# Fitting a nanobody to the strands and loops of a glyoxalase-family protein

The site on this target, a Bacillales protein of the glyoxalase/bleomycin resistance protein/dioxygenase superfamily, posed a mixed chemical problem. Its strands and loops placed acidic and small polar side chains among aromatic ones. A binder covering such a surface has to bury hydrophobic groups while compensating polar groups for the water they lose.

Target sequence: MKQITIGSWTIEVDVNKTKEFYRKHHLITEGCDCDFCANFVLACDKFPPAIKELFDLLGIDPRKEGEVSEYMENKDGTHLYGAFYHIVGRIIEGPKLWMPTEEGSEVSSPTFEKYYGVELGFCEGLSLFFEGLPIPTIQFEIQMNIPWLLS

Starting nanobody (VHH) sequence: EVQLVESGGGLVQPGGSLRLSCAASGFDLSGPFISWVRQAPGKGLEWIGVIMNNGRVRYNPSLKSLVTISRDNSKNTLYLQMNSLRAEDTATYYCARHRGLSSVNGNWEFIIWGQGTTVTVSS

Co-folded model of the target and the binder:
Amino acid sequence: MKQITIGSWTIEVDVNKTKEFYRKHHLITEGCDCDFCANFVLACDKFPPAIKELFDLLGIDPRKEGEVSEYMENKDGTHLYGAFYHIVGRIIEGPKLWMPTEEGSEVSSPTFEKYYGVELGFCEGLSLFFEGLPIPTIQFEIQMNIPWLLS
Amino acid sequence: EVQLVESGGGLVQPGGSLRLSCAASGFDLSGPFISWVRQAPGKGLEWIGVIMNNGRVRYNPSLKSLVTISRDNSKNTLYLQMNSLRAEDTATYYCARHRGLSSVNGNWEFIIWGQGTTVTVSS
């Protein structure tokens, strides 16, 4: 495993196992035929260079497996998206991403950090579980505005 | 029959607070993703935030300092707490059911809306 610092997080990542995980999985557009999913896959090629480098460093193919949600169209025509992905690794140090809205609450909100124009964070609590997930696994979360490329 | 019914709107002074309610019937709130949205007079829809089935919420970044989404599963009711209200927050507020995205499923099963609840922020 390799230790990486991203913003306020220091994580330990098995990049090869993470790449192997994504190699085995299909594109999100194979399970979702909506325009929002199609746009996200196209937009992956247009991500800021630092964000592309981050996905490569983590071993993630951003077009595959995970959850991708479109939330809104902004006034400038870009669209706000959220996504989360799996990484084979651990969090060594960093802020708690999902904070309860009050003590004991089952509702939590994120403490994303801005990183090269996007909001991101890491957590150990997974939103999506499959049988055969490699262990240890952490979740990478991202929220960003992306261009609308379908016409 | 599946329904969402919003309530709690009214007249409030600038700087004031309100808590809106969204009562669900015909389904459990902990199943689907539910959003709060609003529409100001003469304007388009604006997304406020979403609560996911696992209780995690995401917010419109321009509104996140003003709003808090919560729910009470025993009452099958979703809440929107709004603080430090401004005249520009005058709108009809809706809760809307939609299915969240999965890497294998589409996110547009259907959207169900109520009549909404109107908030007027005026001195």
């Amino acid at each position: 495993m390799k230790q990486i610092t991203i913003g306020s997080w220091t994580i330990e990542v098995d990049v090869n196992k993470t790449k192997e995980f994504y190699r085995k999985h299909h594109l999100i557009t194979e399970g979702c035929d909506c325009d929002f999913c199609a746009n996200f896959v196209l937009a992956c090629d247009k991500f800021p260079p630092a964000i592309k480098e981050l996905f490569d460093l983590l071993g993630i193919d951003p077009r595959k497996e995970g959850e991708v949600s479109e939330y809104m169209e902004n006034k400038d025509g870009t669209h706000l998206y959220g996504a989360f992905y799996h990484i084979v690794g651990r969090i060594i140090e960093g802020p708690k991403l999902w904070m309860p809205t009050e003590e004991g609450s089952e509702v939590s909100s994120p403490t994303f950090e801005k990183y090269y124009g996007v909001e991101l964070g890491f957590c150990e609590g997974l939103s999506l579980f499959f049988e055969g997930l490699p262990i240890p696994t952490i979740q990478f979360e991202i929220q960003m505005n992306i261009p609308w490329l379908l016409s | 029959e599946v329904q969402l019914v919003e309530s709690g709107g009214g007249l409030v002074q600038p700087g004031g607070s309100l808590r809106l309610s969204c009562a669900a019937s015909g389904f459990d709130l902990s199943g689907p993703f539910i959003s709060w949205v609003r529409q100001a007079p003469g304007k388009g829809l604006e997304w406020i935030g979403v609560i996911m089935n696992n209780g995690r919420v995401r917010y419109n970044p321009s509104l996140k300092s003003l709003v808090t989404i919560s729910r009470d599963n025993s009452k099958n009711t979703l809440y929107l707490q709004m603080n430090s209200l401004r005249a520009e927050d005058t709108a009809t507020y809706y809760c809307a059911r939609h299915r969240g995205l999965s890497s294998v499923n589409g996110n547009w099963e259907f959207i169900i809306w109520g009549q909404g609840t109107t908030v007027t922020v005026s001195s």

Residues are numbered sequentially along each chain, without an antibody numbering scheme. All structures and effects described here were predicted computationally, and none was tested by experiment. Each trial made one replacement in the parent sequence, meaning the best design up to that point.

## 1. R56I

The replacement R56I, in the binder's CDR2, gave a large predicted loss. Arg56 had rested against the target's Trp98, hydrogen-bonded to its Ser127 and Gly125 backbone, and formed a salt bridge with its Glu141. Isoleucine has no side-chain group for such polar bonds, a plausible cause, although the variant could not be placed reliably enough to read its contacts.

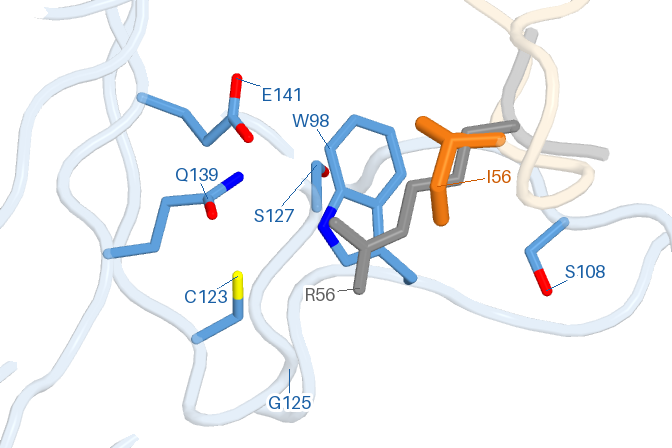
R56I is shown with the old side chain in gray, the new one in orange, and target residues including Trp98, Gly125, Ser127 and Glu141 in blue. Only one of the repeated predictions is pictured each time, with dashes for its possible hydrogen bonds; the description keeps to bonds found in a majority of the models.

## 2. R56G

With R56G, the design ranked far worse than the parent sequence. Glycine only grazed the target's Trp98 and Ser108, and the arginine's polar bonds were gone. The binder's Met52 picked up contact with Trp98, while its Arg71 lost a salt bridge to target Glu106. The new packing apparently could not make up for the missing side chain.

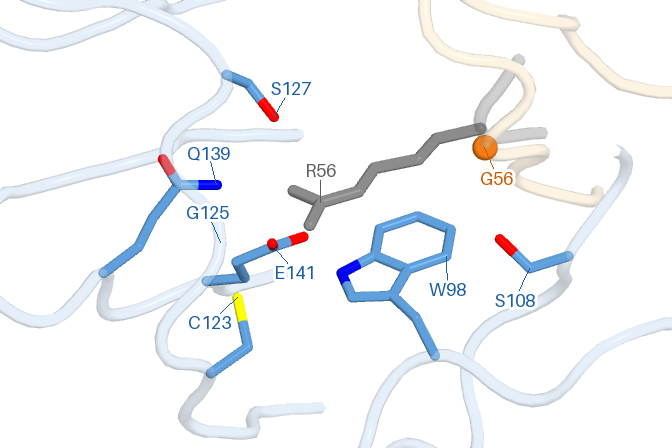
R56G is shown with target Trp98, Ser108, Ser127 and Glu141.

## 3. R56S

Predicted binding was sharply reduced by R56S. No dependable bound arrangement emerged, so any explanation is tentative. Serine can form hydrogen bonds, but it is neutral and was probably too short to span the target's Trp98, Ser127 and Glu141 as arginine had.

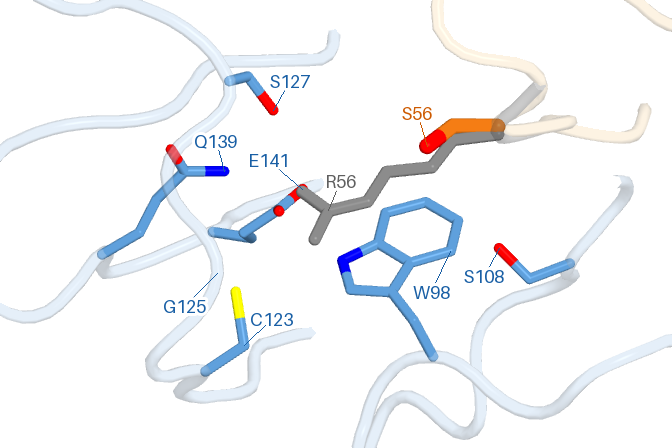
R56S is laid onto the earlier design's pose, beside target Trp98, Gly125, Ser127 and Glu141.

## 4. V57A

V57A, at the next CDR2 position, left predicted binding essentially unchanged and was not kept. Alanine gave up valine's packing against target Ser109 but retained the main-chain hydrogen bond to target Ser108. Hydrogen bonds also appeared from the binder's Arg58, Tyr59 and Ser103 to the target's Tyr71, Ser109 and Val68 backbone, respectively. Either valine's packing mattered little or these bonds offset its loss.

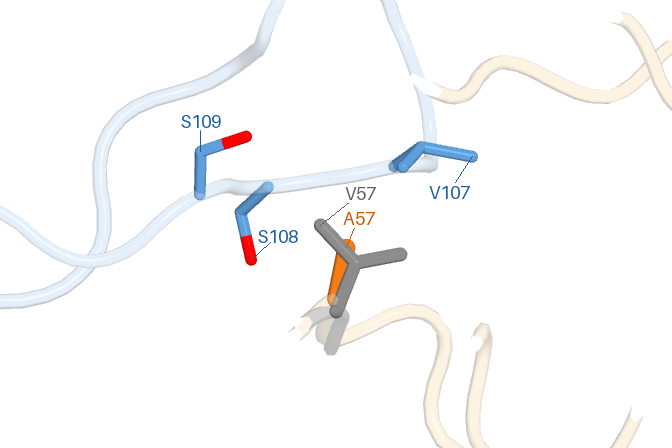
V57A is shown alongside target Val107, Ser108 and Ser109.

## 5. G106A

The CDR3 replacement G106A ranked about level with the parent sequence, which stayed in place. Neither glycine nor alanine made lasting contact with the target, so the added methyl group seemingly had little to act on. A new hydrogen bond from binder Asn54 to target Ser127 brought no evident benefit.

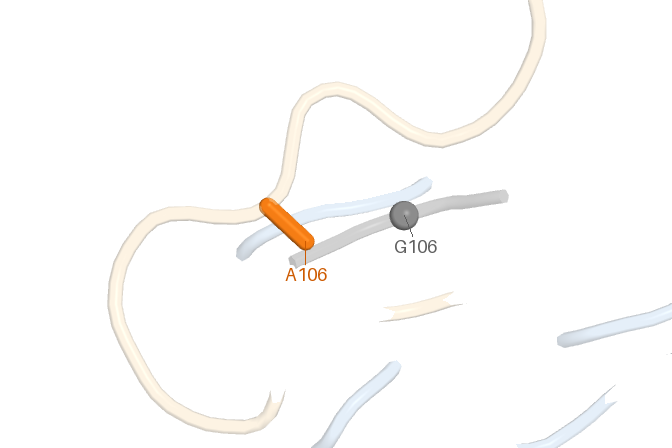
G106A is shown with the old binder laid onto the new pose and no target residue near enough to draw.

## 6. V57H

A large predicted loss followed V57H. Valine had paired its backbone with target Ser108 and leaned on target Ser109, whereas the histidine variant had no trustworthy placement. Since alanine had been tolerated, the bulkier, more polar ring may have fitted poorly where the two backbones met.

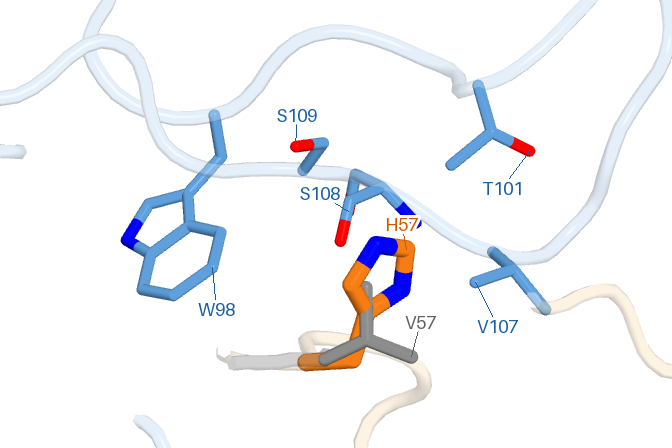
V57H is shown with target Trp98, Thr101, Val107, Ser108 and Ser109.

## 7. R56L

R56L ranked worse than the parent sequence. Leucine preserved the packing on target Trp98 but none of arginine's polar bonds. Nearby, the binder's Arg58 added contact with that tryptophan and a hydrogen bond to target Tyr71. The loss was milder than with isoleucine, perhaps because leucine branches farther from the backbone and could meet the ring more comfortably.

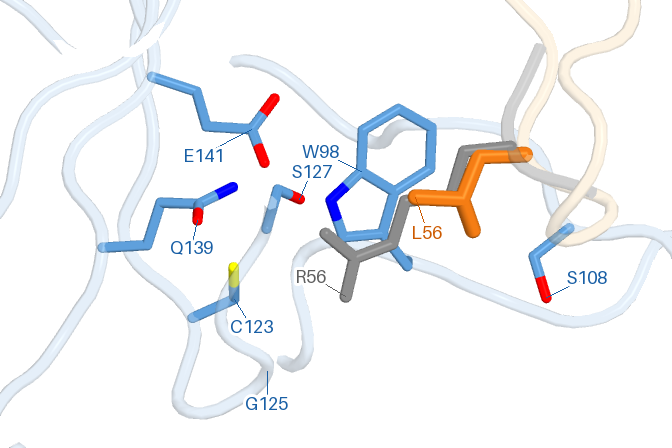
R56L is shown among target Trp98, Gly125, Ser127 and Glu141.

## 8. W108F

Predicted binding was about the same after W108F in CDR3, and the replacement was not carried forward. The binder's tryptophan had only brushed target Phe36, while phenylalanine settled against target Cys32. Either aromatic side chain appeared acceptable here.

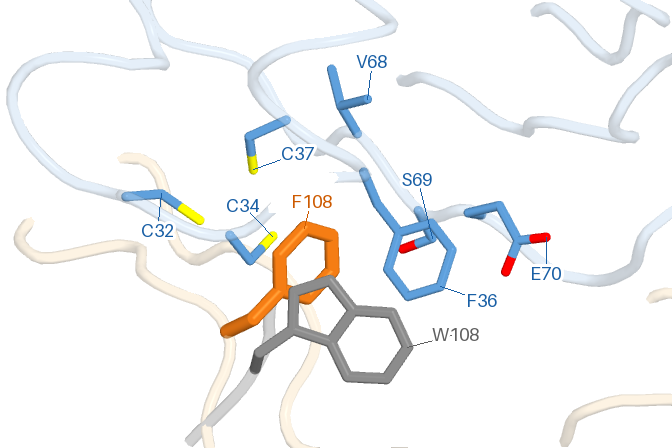
W108F is shown near target Cys32, Cys34, Phe36 and Glu70, with the old binder laid onto the new pose.

## 9. S102G

S102G, also in CDR3, produced neither a predicted gain nor a loss, so the parent sequence stood. Serine had no persistent partner, and glycine lay just within reach of target Glu67 and Ser69. Hydrogen bonds formed from binder Arg58 to the target's Ala83 backbone and from the binder's Tyr59 backbone to target Gln143. Meanwhile, binder Val57 and Asn60 lost their packing on target Ser109 and Met72, and these changes may have cancelled out.

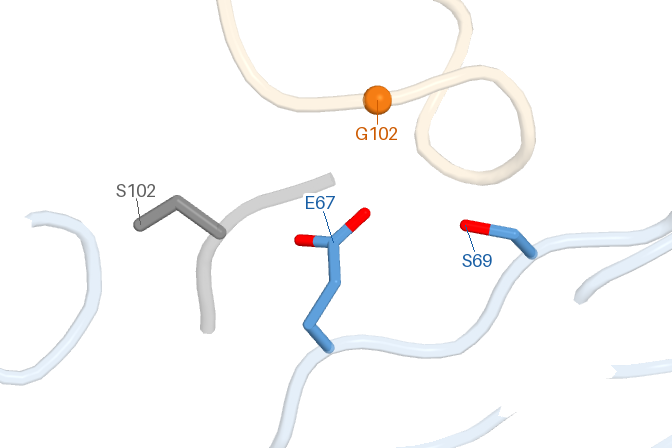
S102G is shown beside target Glu67 and Ser69, with the old binder laid onto the new pose.

## 10. R56Y

R56Y reduced predicted binding. Tyrosine lay against target Trp98 and Ser108 without reproducing arginine's hydrogen bonds or salt bridge. The binder's Val57 shifted its packing from target Ser109 to Val107, its Arg58 left target Phe112, and its Arg71 lost the salt bridge to target Glu106. An aromatic ring seemed to supply only the nonpolar part of arginine's role.

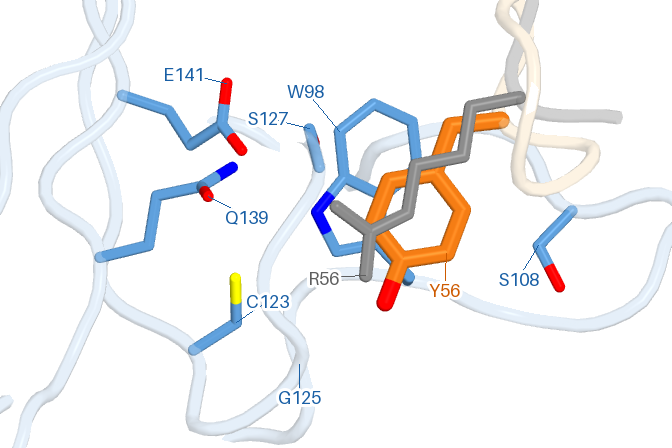
R56Y is shown with target Trp98, Ser108, Ser127 and Glu141.

## 11. R56W

The outcome of R56W was a predicted loss. The indole covered target Trp98, Cys123 and Gly125, but arginine's polar bonds disappeared, as did the contact between binder Arg58 and target Phe112. Even broad packing apparently could not substitute for a positive, hydrogen-bonding group facing target Glu141.

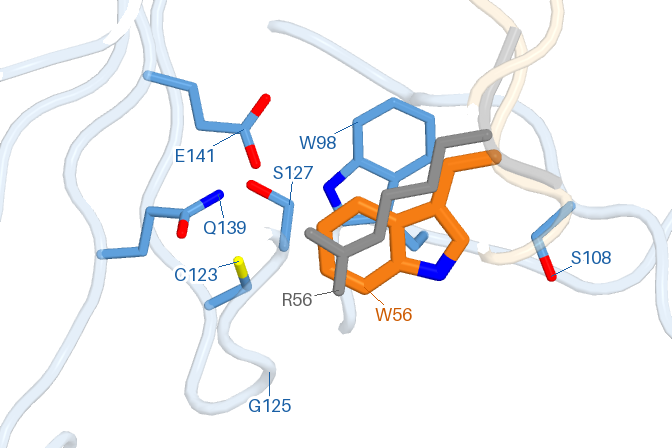
R56W is shown with target Trp98, Cys123, Gly125 and Glu141.

## 12. V50A

The design with V50A, at the start of CDR2, ranked much like the parent sequence and did not displace it. Valine had touched target Tyr71, while the shorter alanine held no regular contact. Binder Arg58 gained a hydrogen bond to that same tyrosine, which may have compensated.

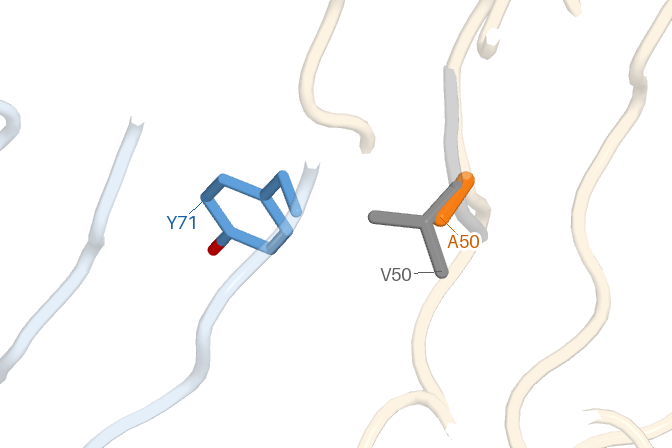
V50A is shown next to target Tyr71.

## 13. S103G

S103G in CDR3 made no appreciable difference to predicted binding and was set aside. Serine had skimmed target Gly31, and glycine made similarly faint contact with target Glu67 and Leu128. The serine side chain seemed to contribute little in this parent sequence.

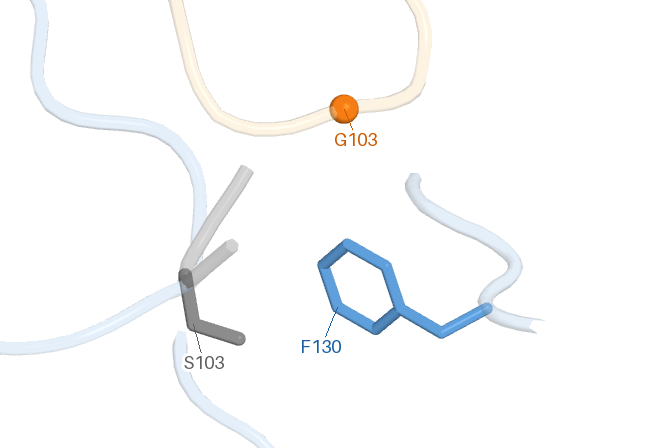
S103G is shown with target Phe130, the old binder laid onto the new pose.

## 14. S103R

With S103R, predicted binding was effectively unchanged, and serine was retained. In place of serine's glancing contact, arginine formed a salt bridge with target Glu67. Binder Arg58 also added a hydrogen bond to target Tyr71 and packing on target Trp98. The contacts alone did not explain the flat result, though the cost of desolvating and ordering a long charged side chain can cancel the benefit of an ion pair.

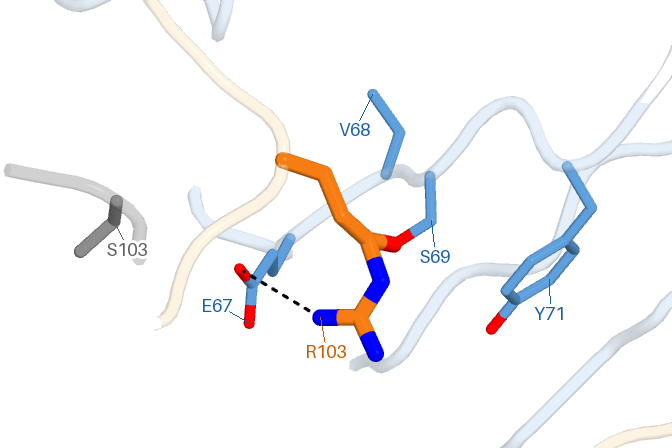
S103R is shown with target Glu67, Val68, Ser69 and Tyr71, the old binder laid onto the new pose.

## 15. V104R

V104R, one position further along CDR3, gave a predicted gain and became part of the parent sequence. Valine had made no sustained contact, whereas arginine reached target Cys32 and packed against it. The binder's Asn105 also met Cys32, its Ser103 met target Ser69, and its Arg58 hydrogen-bonded to target Tyr71. Binder Arg56 lost its bond to the target's Gly125 backbone.

The longer side chain may have helped seat CDR3 against the target. Its charge would also suit the nearby target Glu65, although Arg104 formed no salt bridge in this model.

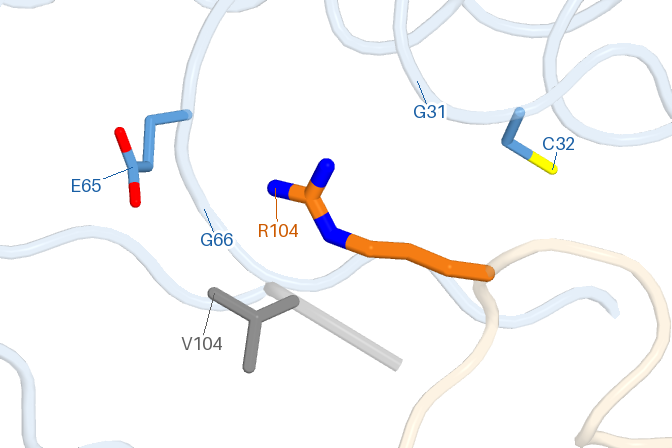
V104R is shown with target Gly31, Cys32, Glu65 and Gly66, the old binder laid onto the new pose.

## 16. M52R

M52R in CDR2 ranked better than the parent sequence containing V104R, and both replacements were carried forward. Methionine had lacked a stable partner, while arginine formed a salt bridge with target Glu67. Binder Arg56 recovered its bond to the target's Gly125 backbone, and binder Val50 and Thr68 regained packing on target Tyr71 and Thr101. The binder's Ser103 and Asn105 lost their packing on target Ser69 and Cys32.

Pairing with the same glutamate from binder position 103 had brought no predicted gain. Position 52 may have offered better geometry, though the two trials also had different parent sequences.

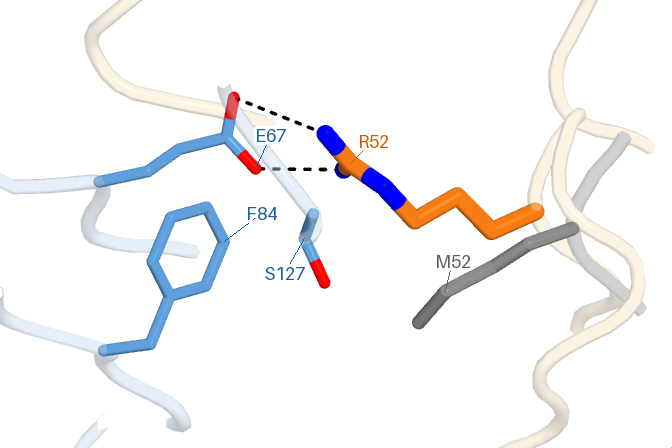
M52R is shown with target Glu67, Phe84 and Ser127.

## 17. L101I

Predicted binding was reduced by the CDR3 replacement L101I, so leucine stayed. In the parent sequence, Leu101 lay against target Tyr71 and hydrogen-bonded through its backbone to target Ser69. Isoleucine maintained neither contact. The two residues are isomers, which points to shape as the cause: branching next to the backbone may have disfavored the loop conformation that made those contacts possible.

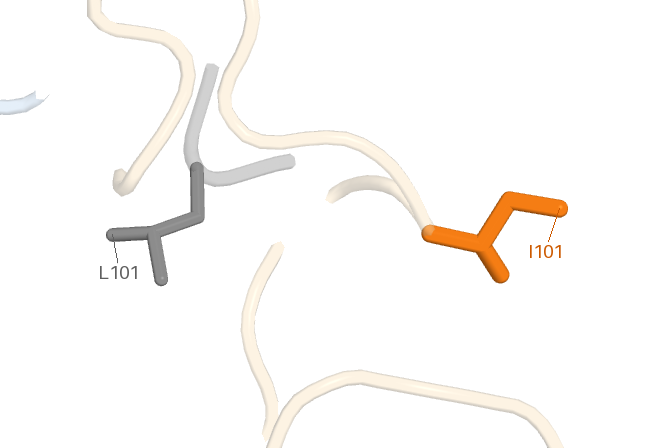
L101I is shown with the old binder laid onto the new pose and no target residue close enough to appear.

## 18. R56I

R56I, now made alongside V104R and M52R, ranked far worse than the parent sequence and was discarded. Isoleucine touched target Trp98 but lacked arginine's polar bonds, and the nanobody shifted on the target. Binder Arg52 left target Glu67 to pair with Glu141 and rest on Phe84, while binder Trp47 gained contact with target Leu80. Binder Leu101 lost its hold on target Ser69 and Tyr71. Arg52 seemed to take over the vacated glutamate at the expense of the neighboring interface.

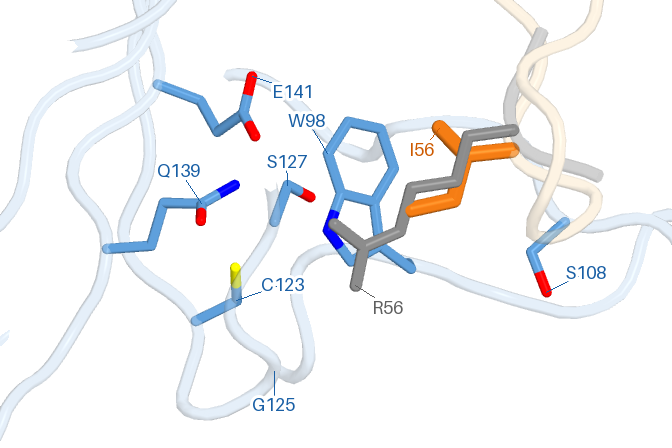
R56I is shown with target Trp98, Gly125, Ser127 and Glu141.

## The final design

The best design combined V104R and M52R. It ranked far better than the starting nanobody, and its interface was predicted with confidence.

Final sequence: EVQLVESGGGLVQPGGSLRLSCAASGFDLSGPFISWVRQAPGKGLEWIGVIRNNGRVRYNPSLKSLVTISRDNSKNTLYLQMNSLRAEDTATYYCARHRGLSSRNGNWEFIIWGQGTTVTVSS

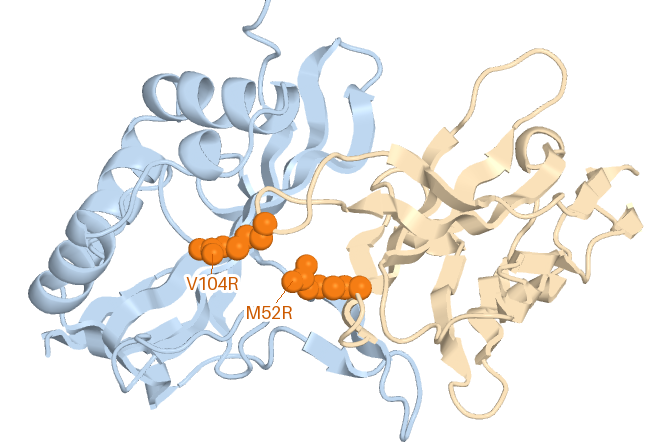
The whole final complex is shown with the target in pale blue, the binder in pale orange, and the side chains that differ from the start as orange spheres.

## What the target wanted from a binder

The predictions favored an interface built around CDR2, with arginine at binder position 56. It combined packing on target Trp98 with polar bonds to target Gly125, Ser127 and Glu141. Binder Arg58, never itself replaced, shared that glutamate and contacted the target's Tyr71, Trp98, Phe112 and Gln143. The backbones of binder Gly55 and Val57 paired with target Ser108, and position 57 accepted either valine or alanine.

The predicted gains came from arginines at binder positions 52 and 104. In the final model, Arg52 paired with target Glu67. Arg104 formed a salt bridge with target Glu65, hydrogen-bonded to the target's Gly66 backbone, and lay against its Glu67 and Leu128. Leucine was favored over isoleucine at binder position 101, where it joined binder Trp47 and Val50 around target Tyr71. The replacements tried at binder positions 50, 102, 103, 106 and 108 were neutral, but only the starting sequence was tested, and Ser102, Ser103 and Trp108 made firmer contacts in the final model.

The predictions argued against trading binder Arg56 for small, aliphatic or aromatic residues, and against histidine at 57 or isoleucine at 101. Added positive charge was not enough in itself, as S103R suggested. They favored long basic side chains at particular positions facing the target's glutamates, with the backbone pairing and aromatic packing left intact.